Mutating a minibinder against a MarR family regulator

The surface that the binder covered was largely helical, a stretch of leucine and phenylalanine side chains interspersed with polar and charged ones. It belonged to a MarR family transcriptional regulator from Pseudomonadota, and the binder was a helical miniprotein of 74 residues. All structures here were modeled, and every verdict on binding was a prediction drawn from them, not a measurement.

Target sequence: MTYRLWYAQLDLFDTARRYLALLSHWKGEPPNRDRLFVSDFYFVNPSLLHLTHMSADVRRTFTALRIPKPDETFIQYPSPPILYTKMGGIQTLALHNLVGKGLVELEPVNRDRYGLSEHGRDLVSQLGYQLVLPGEEEILNFLVTDYVAIGQGKGGLRSMTGLRRIGT

Starting binder sequence: MSLSDLTKEQRREYYRRLKAAGYDKKDVDSAEKEGDHNPAALEFFRKVDSIIDEMYKTGLTMREVLEKRAREGR

Predicted starting complex, target first:
Amino acid sequence: MTYRLWYAQLDLFDTARRYLALLSHWKGEPPNRDRLFVSDFYFVNPSLLHLTHMSADVRRTFTALRIPKPDETFIQYPSPPILYTKMGGIQTLALHNLVGKGLVELEPVNRDRYGLSEHGRDLVSQLGYQLVLPGEEEILNFLVTDYVAIGQGKGGLRSMTGLRRIGT
Amino acid sequence: MSLSDLTKEQRREYYRRLKAAGYDKKDVDSAEKEGDHNPAALEFFRKVDSIIDEMYKTGLTMREVLEKRAREGR
């Protein structure tokens, strides 16, 4: 095995790639920052989804993906809030880089929503097949379709995941 | 993805977009791109930077550069 699984969470280029994959497959209204970052957290740490709350239908779909539980992997995960906090700097840098390059933008009306720009859509239409790595298609589709529908109520995403930034 | 890989004009445009989006110009350190990275992601973003540079040099749109490169096998 020639790839370091843990290192992907702190890899600026891989994080930027994952954002383009998420945003280009995103269903419905573009995500705000928190939803994008939480979705990315589970995209790169899919085993940690086992620790979240899901409706019976969403859990059935998730179980069909056959993603191993955290204790069934070769990775010793820190607690999800600690790992999420450690990723925050890289997640912010990756988002800023995509905005600065003109590939991702804030919506004009909903200034807290991120989506692909016209340039970003053009890029993805021609090169988007390179954005989704082998083994990622099913978890990506789950996150942007089934998981997005979860947690639309008050405190929903935090309530479903337990994720928060520890500290300021 | 590295700011050091951007041309001067790309860098100016980069910071302009950040400011327009309401982000502070002060960088959180963008720099831990040296070392082991996903090579497919690294190559993809080096290609992106090359495409943006070509847009500036030629005046072509993103779509026009992409279509030109596809015809040329690049």

Each mutant was made from the best design so far, called the parent, and compared with it.

The first mutant, Leu18→Ala with Asp49→Thr, was predicted to bind far worse. In the parent, binder Leu18 on helix 1 lay against target His96, and binder Asp49 on helix 3 formed a salt bridge with target Lys101. The mutant could not be placed reliably on the target. A shorter side chain and a lost charge were both plausible causes, but their effects could not be separated.

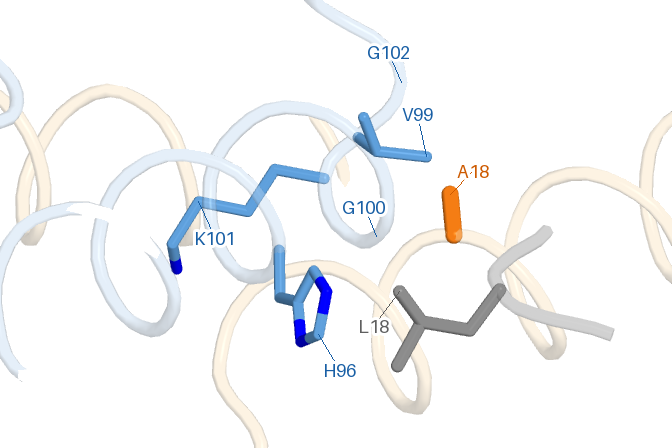
Binder Leu18→Ala overlaid on the parent's pose near target His96 and Gly100, with the old side chain gray, the new one orange and target residues blue. In every panel, a dashed line is a polar contact in that particular model; a bond that most other predictions lack is treated as absent in the text.

Met62→Phe came out behind in the prediction. On binder helix 4, the methionine had touched target His119 and Asp122, whereas the ring met Leu103, His119 and Leu123. Contacts changed elsewhere too, and binder Arg17 lost its hydrogen bond to the backbone of target Gly100. Accommodating a rigid ring may have disturbed the fit some distance away.

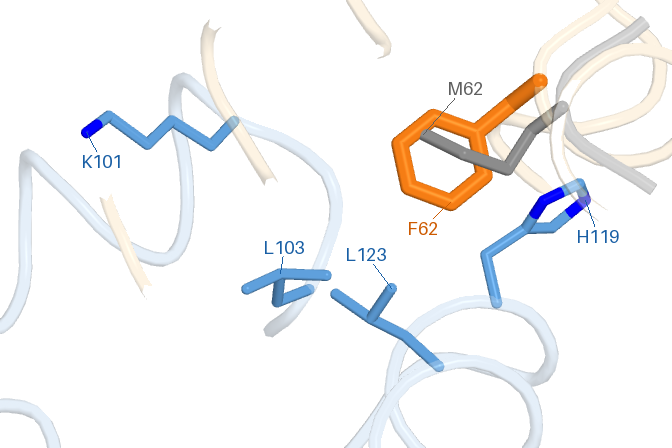
Binder Met62→Phe with target Leu103, His119 and Leu123.

Lys33→Leu with Phe44→Asp was predicted to destabilize the complex greatly. Binder Lys33 had no lasting partner on the target, but Phe44 on helix 3 had nestled among target Leu20, Leu127, Gln130 and Leu131. No dependable binding arrangement emerged. Burying a carboxylate among leucines is costly, which made the aspartate the likelier culprit, although it was not tested alone.

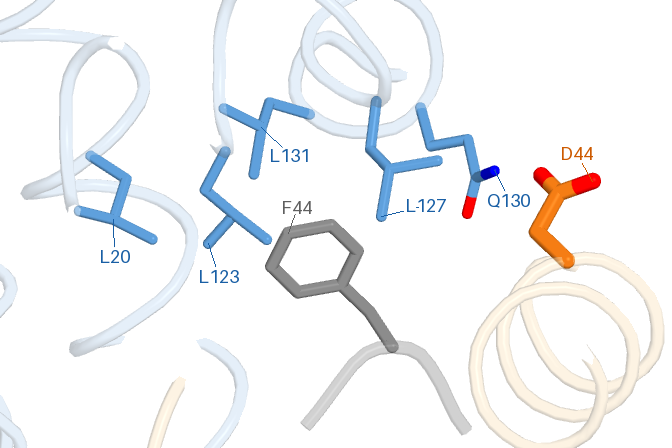
Binder Phe44→Asp overlaid near target Leu20, Leu127 and Leu131.

Phe45→Pro was predicted to be very harmful. This ring on binder helix 3 had contacted target Phe13, Ala16, Arg17, Leu20 and Leu98, and without it the binder's position was uncertain. Proline offers less hydrophobic surface and cannot donate a backbone hydrogen bond, so both the packing and the helix may have suffered.

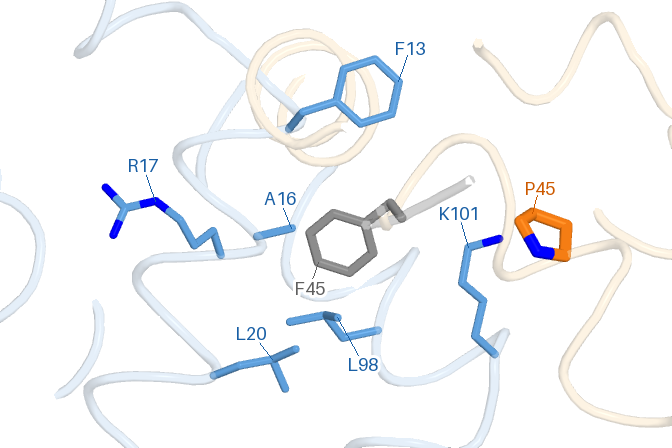
Binder Phe45→Pro overlaid near target Phe13, Leu20 and Leu98.

Leu18→Met, Ala21→Val, Gly35→Ile and Ala40→Arg were together predicted to stabilize the complex. On binder helix 1, Met18 kept the contact with target His96 and added Gly100, while Val21 pressed against target His96, Val99 and Leu106, the last two of which alanine had only grazed. Binder positions 35 and 40 had been unengaged, but now Ile35 brushed target Leu12 and Asn97, and Arg40 lay on target Phe13.

Larger side chains probably filled gaps, though no single mutation could be credited. The binder also shifted, bringing its Glu34 onto target Leu93 and taking its Met1 off the target. This mutant became the parent.

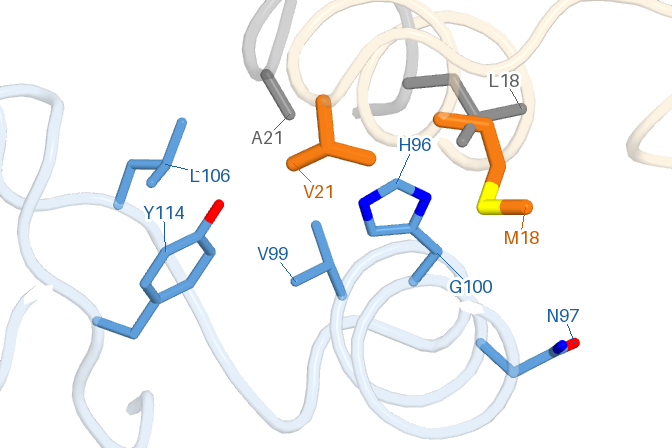
Binder Ala21→Val and Leu18→Met with target His96, Val99, Gly100 and Leu106.

Phe44→Met fell far behind in the prediction. In the new parent, binder Phe44 sat against target Phe13 and Leu123. Methionine instead touched target Arg17 and Leu127, with the whole binder positioned differently. Being hydrophobic was apparently not enough here, and the flat, rigid shape of the ring may have mattered.

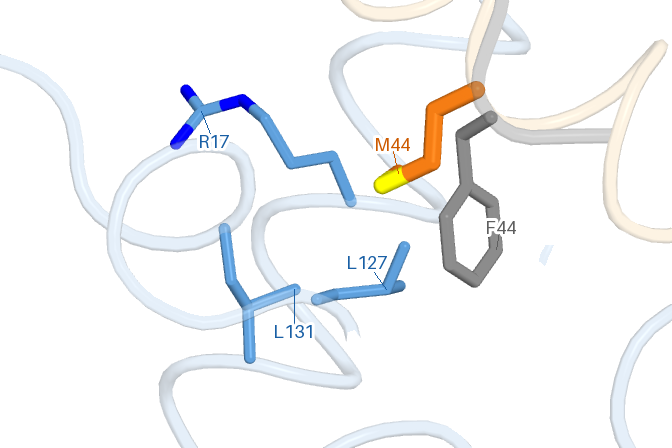
Binder Phe44→Met with target Arg17, Leu127 and Leu131.

With Phe44→Tyr, the design was predicted to bind much worse. The parent's packing against target Phe13 and Leu123 gave way to a model with no trustworthy placement. Tyrosine adds only a hydroxyl, so this nonpolar site may have lacked either room or a hydrogen-bond partner for it.

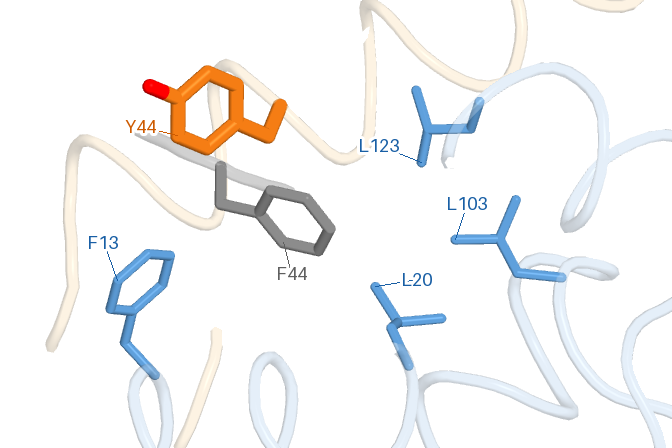
Binder Phe44→Tyr overlaid near target Phe13, Leu20, Leu103 and Leu123.

Phe44→Ser was predicted to destabilize the complex severely. No clear bound arrangement was found, and a small polar side chain presumably could not fill the space that the ring had occupied beside target Phe13 and Leu123.

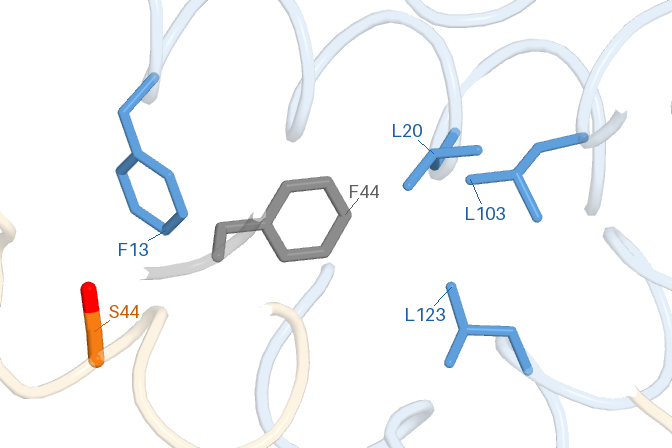
Binder Phe44→Ser overlaid near target Phe13 and Leu123.

Tyr14→Gln, Ala31→Thr, Ile35→Trp and Arg40→Val were jointly predicted to be harmful. Binder Tyr14 had covered target Gly100 and Lys101, whereas glutamine held on to nothing. Binder Thr31, like the alanine before it, only skimmed the target. Binder Trp35 reached target Leu5, and Val40 traded target Phe13 for glancing contact with Gln130 and Leu133. The binder shifted, and its new contacts seemingly did not repay the lost packing.

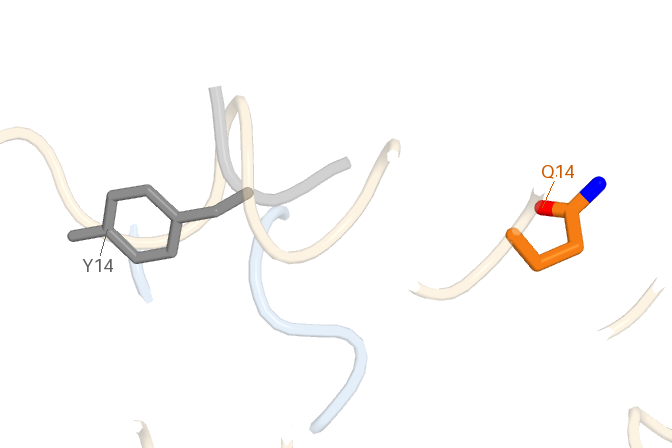
Binder Tyr14→Gln, with no target residue near enough to draw.

The prediction put Ala31→Ser with Phe44→Met far behind the parent. Binder Ser31 gained a hydrogen bond to target Asn97, while Met44 touched target Phe13 and Ala16 but lacked the ring's contact with Leu123. The methionine had already fared very poorly alone, and the added hydrogen bond evidently did not rescue it.

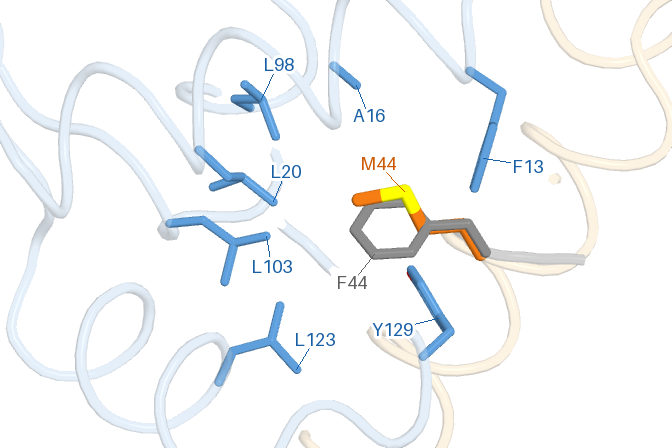
Binder Phe44→Met with target Phe13, Ala16 and Leu123.

Asn38→Met was predicted to be strongly harmful. From the loop between binder helices 2 and 3, asparagine had hydrogen-bonded to target Asp11. Methionine lay against target Leu12 and Leu93 instead, and binder Val21 lost touch with target His96. The polar link may have held the loop in place in a way that hydrophobic contact could not.

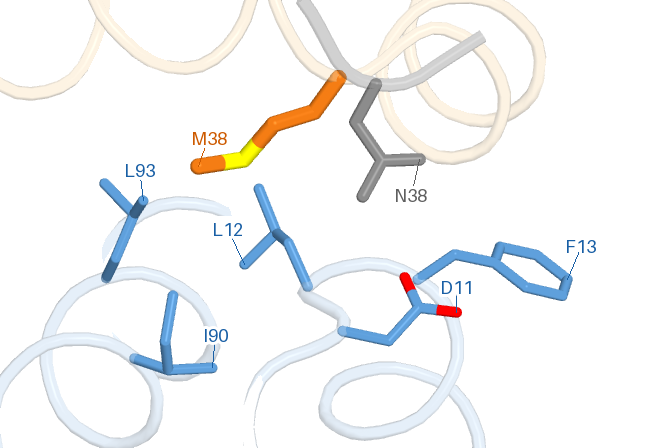
Binder Asn38→Met with target Asp11, Leu12 and Leu93.

A mutant carrying Arg17→Met, Met18→Asn, Tyr23→Ser and Met62→Lys was predicted to bind far worse. Binder Arg17 had stretched over target Val99, Gly100 and Gly102 and hydrogen-bonded to the Gly100 backbone. Binder Met18 and Tyr23 had shared target His96, and Met62 had rested on target His119 and Asp122. The model could not settle on a position for the mutant, perhaps because separate parts of the interface were disturbed at once.

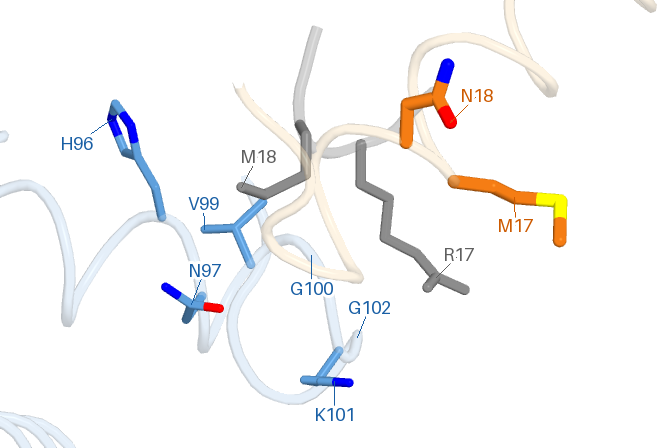
Binder Arg17→Met and Met18→Asn overlaid near target His96, Val99 and Gly100.

Tyr14→Thr, Arg17→Asn, Val21→Asn and Tyr23→Ser together came out behind in the prediction. The original binder residues had covered the target from Leu93 to Leu106. In the mutant, which sat differently, positions 14, 17 and 23 made no persistent contact, and Asn21 only grazed target His96 and Gly100. Short polar side chains probably lacked the reach and nonpolar surface for this patch.

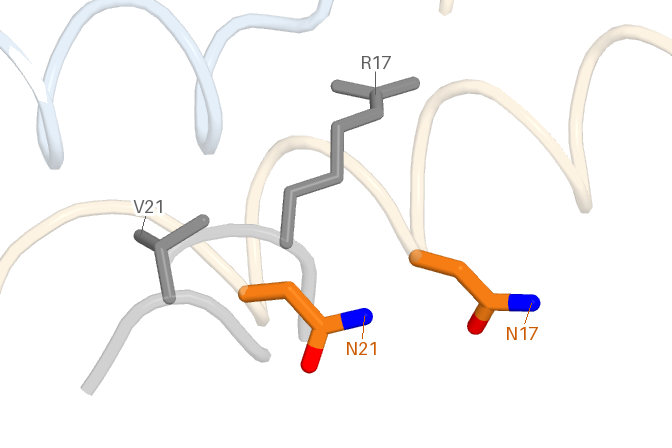
Binder Arg17→Asn and Val21→Asn, with no target residue near enough to draw.

Ala31→Ile was predicted to be helpful. On binder helix 2, alanine had scarcely reached target Leu93 and Asn97, and isoleucine packed against both, probably filling a gap. Nearby, binder Ser30 met target Leu93, binder Glu34 moved from Leu93 to Ile90, and binder Arg40 gained a salt bridge with target Asp11. Because the mutation came alone, the gain could be assigned to it, and it was carried forward.

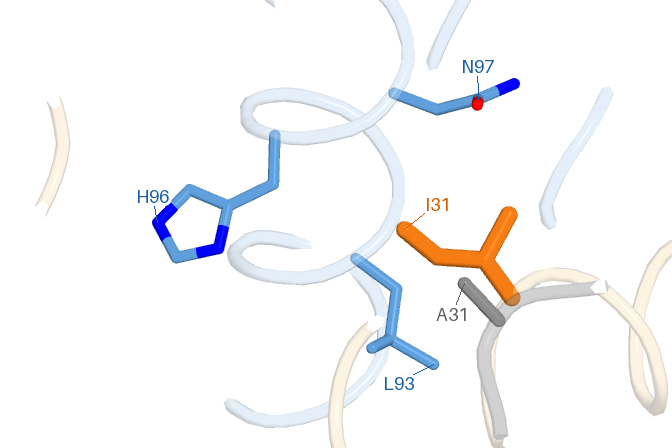
Binder Ala31→Ile with target Leu93, His96 and Asn97.

Tyr23→Ala with Asp27→Glu came out ahead in the prediction. In this parent, the binder's loop residue Tyr23 no longer had a steady partner, so there may have been little to lose, and alanine lightly touched target His96. On helix 2, Glu27 kept the aspartate's hydrogen bond to target His96 and also lay against Leu93 and His96. Its extra methylene group was a plausible source of the gain, though neither mutation was isolated. Both passed into the parent.

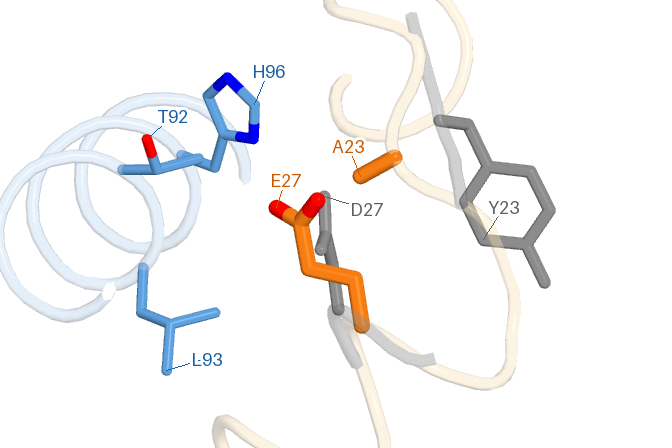
Binder Asp27→Glu and Tyr23→Ala with target Thr92, Leu93 and His96.

Ile31→Phe with Phe44→Pro was predicted to destabilize the complex greatly. Binder Ile31 had fitted against target Leu93 and Asn97, and Phe44 against target Phe13 and Leu123, but the mutant had no credible placement. Proline in helix 3 was the stronger suspect, given the other results at position 44, so the effect of a ring at 31 remained unknown.

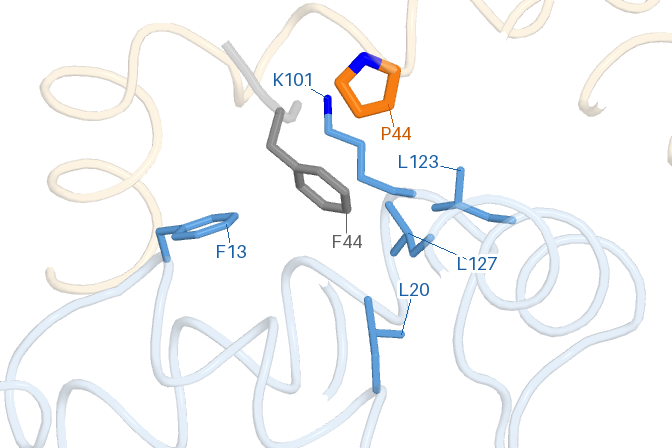
Binder Phe44→Pro overlaid near target Phe13, Leu20 and Leu123.

Arg17→Met with Arg40→Tyr was predicted to bind much worse. Binder Met17 kept none of the arginine's contacts around target Gly100. Binder Tyr40 touched target Leu133 in place of the salt bridge to Asp11 and the packing against Phe13, and the binder adopted a different position. Either arginine, or both, may have helped to orient it.

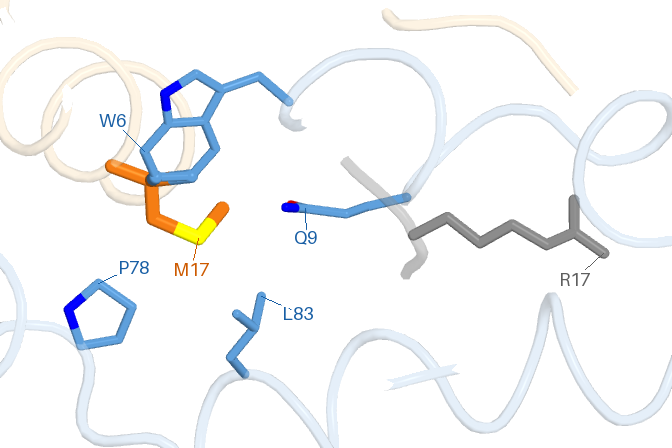
Binder Arg17→Met with target Trp6, Gln9, Pro78 and Leu83.

The best design overall carried Leu18→Met, Ala21→Val, Tyr23→Ala, Asp27→Glu, Ala31→Ile, Gly35→Ile and Ala40→Arg. It was predicted to bind far better than the starting design, and its interface was modeled with confidence.

Final binder sequence: MSLSDLTKEQRREYYRRMKAVGADKKEVDSIEKEIDHNPRALEFFRKVDSIIDEMYKTGLTMREVLEKRAREGR

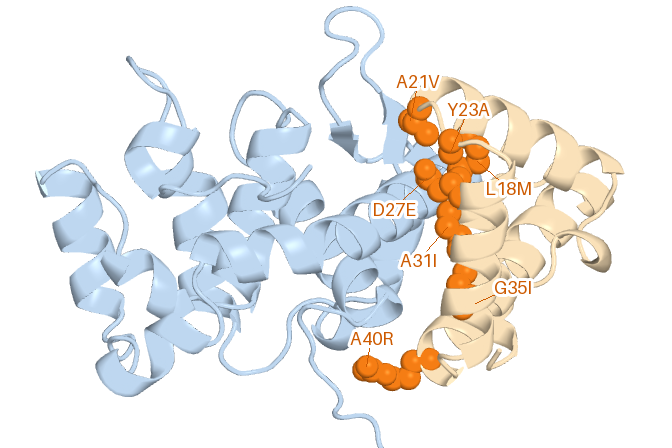
The whole final complex, with the target pale blue, the binder pale orange and side chains that differ from the start as orange spheres.

Against this target, the predictions favored a hydrophobic center on binder helix 3, with Phe44 against target Phe13 and Leu123 and Phe45 against target Asn97, Leu98 and Lys101. They rewarded fuller side chains along the target surface from Leu93 to Gly100, most clearly binder Ile31 and, as members of groups, Met18, Val21 and Glu27. Among polar contacts, the hydrogen bond from binder Asn38 to target Asp11 had the most direct support. The favored designs also paired binder Tyr14 and Arg17 with the region around target Gly100, Arg40 with target Asp11, and Asp49 with target Lys101, although these were only mutated in combinations.

The predictions argued against every replacement tried for binder Phe44, even tyrosine, and against proline in helix 3, methionine at 38, phenylalanine in place of Met62, and a set of short polar side chains on the contacting face of helix 1.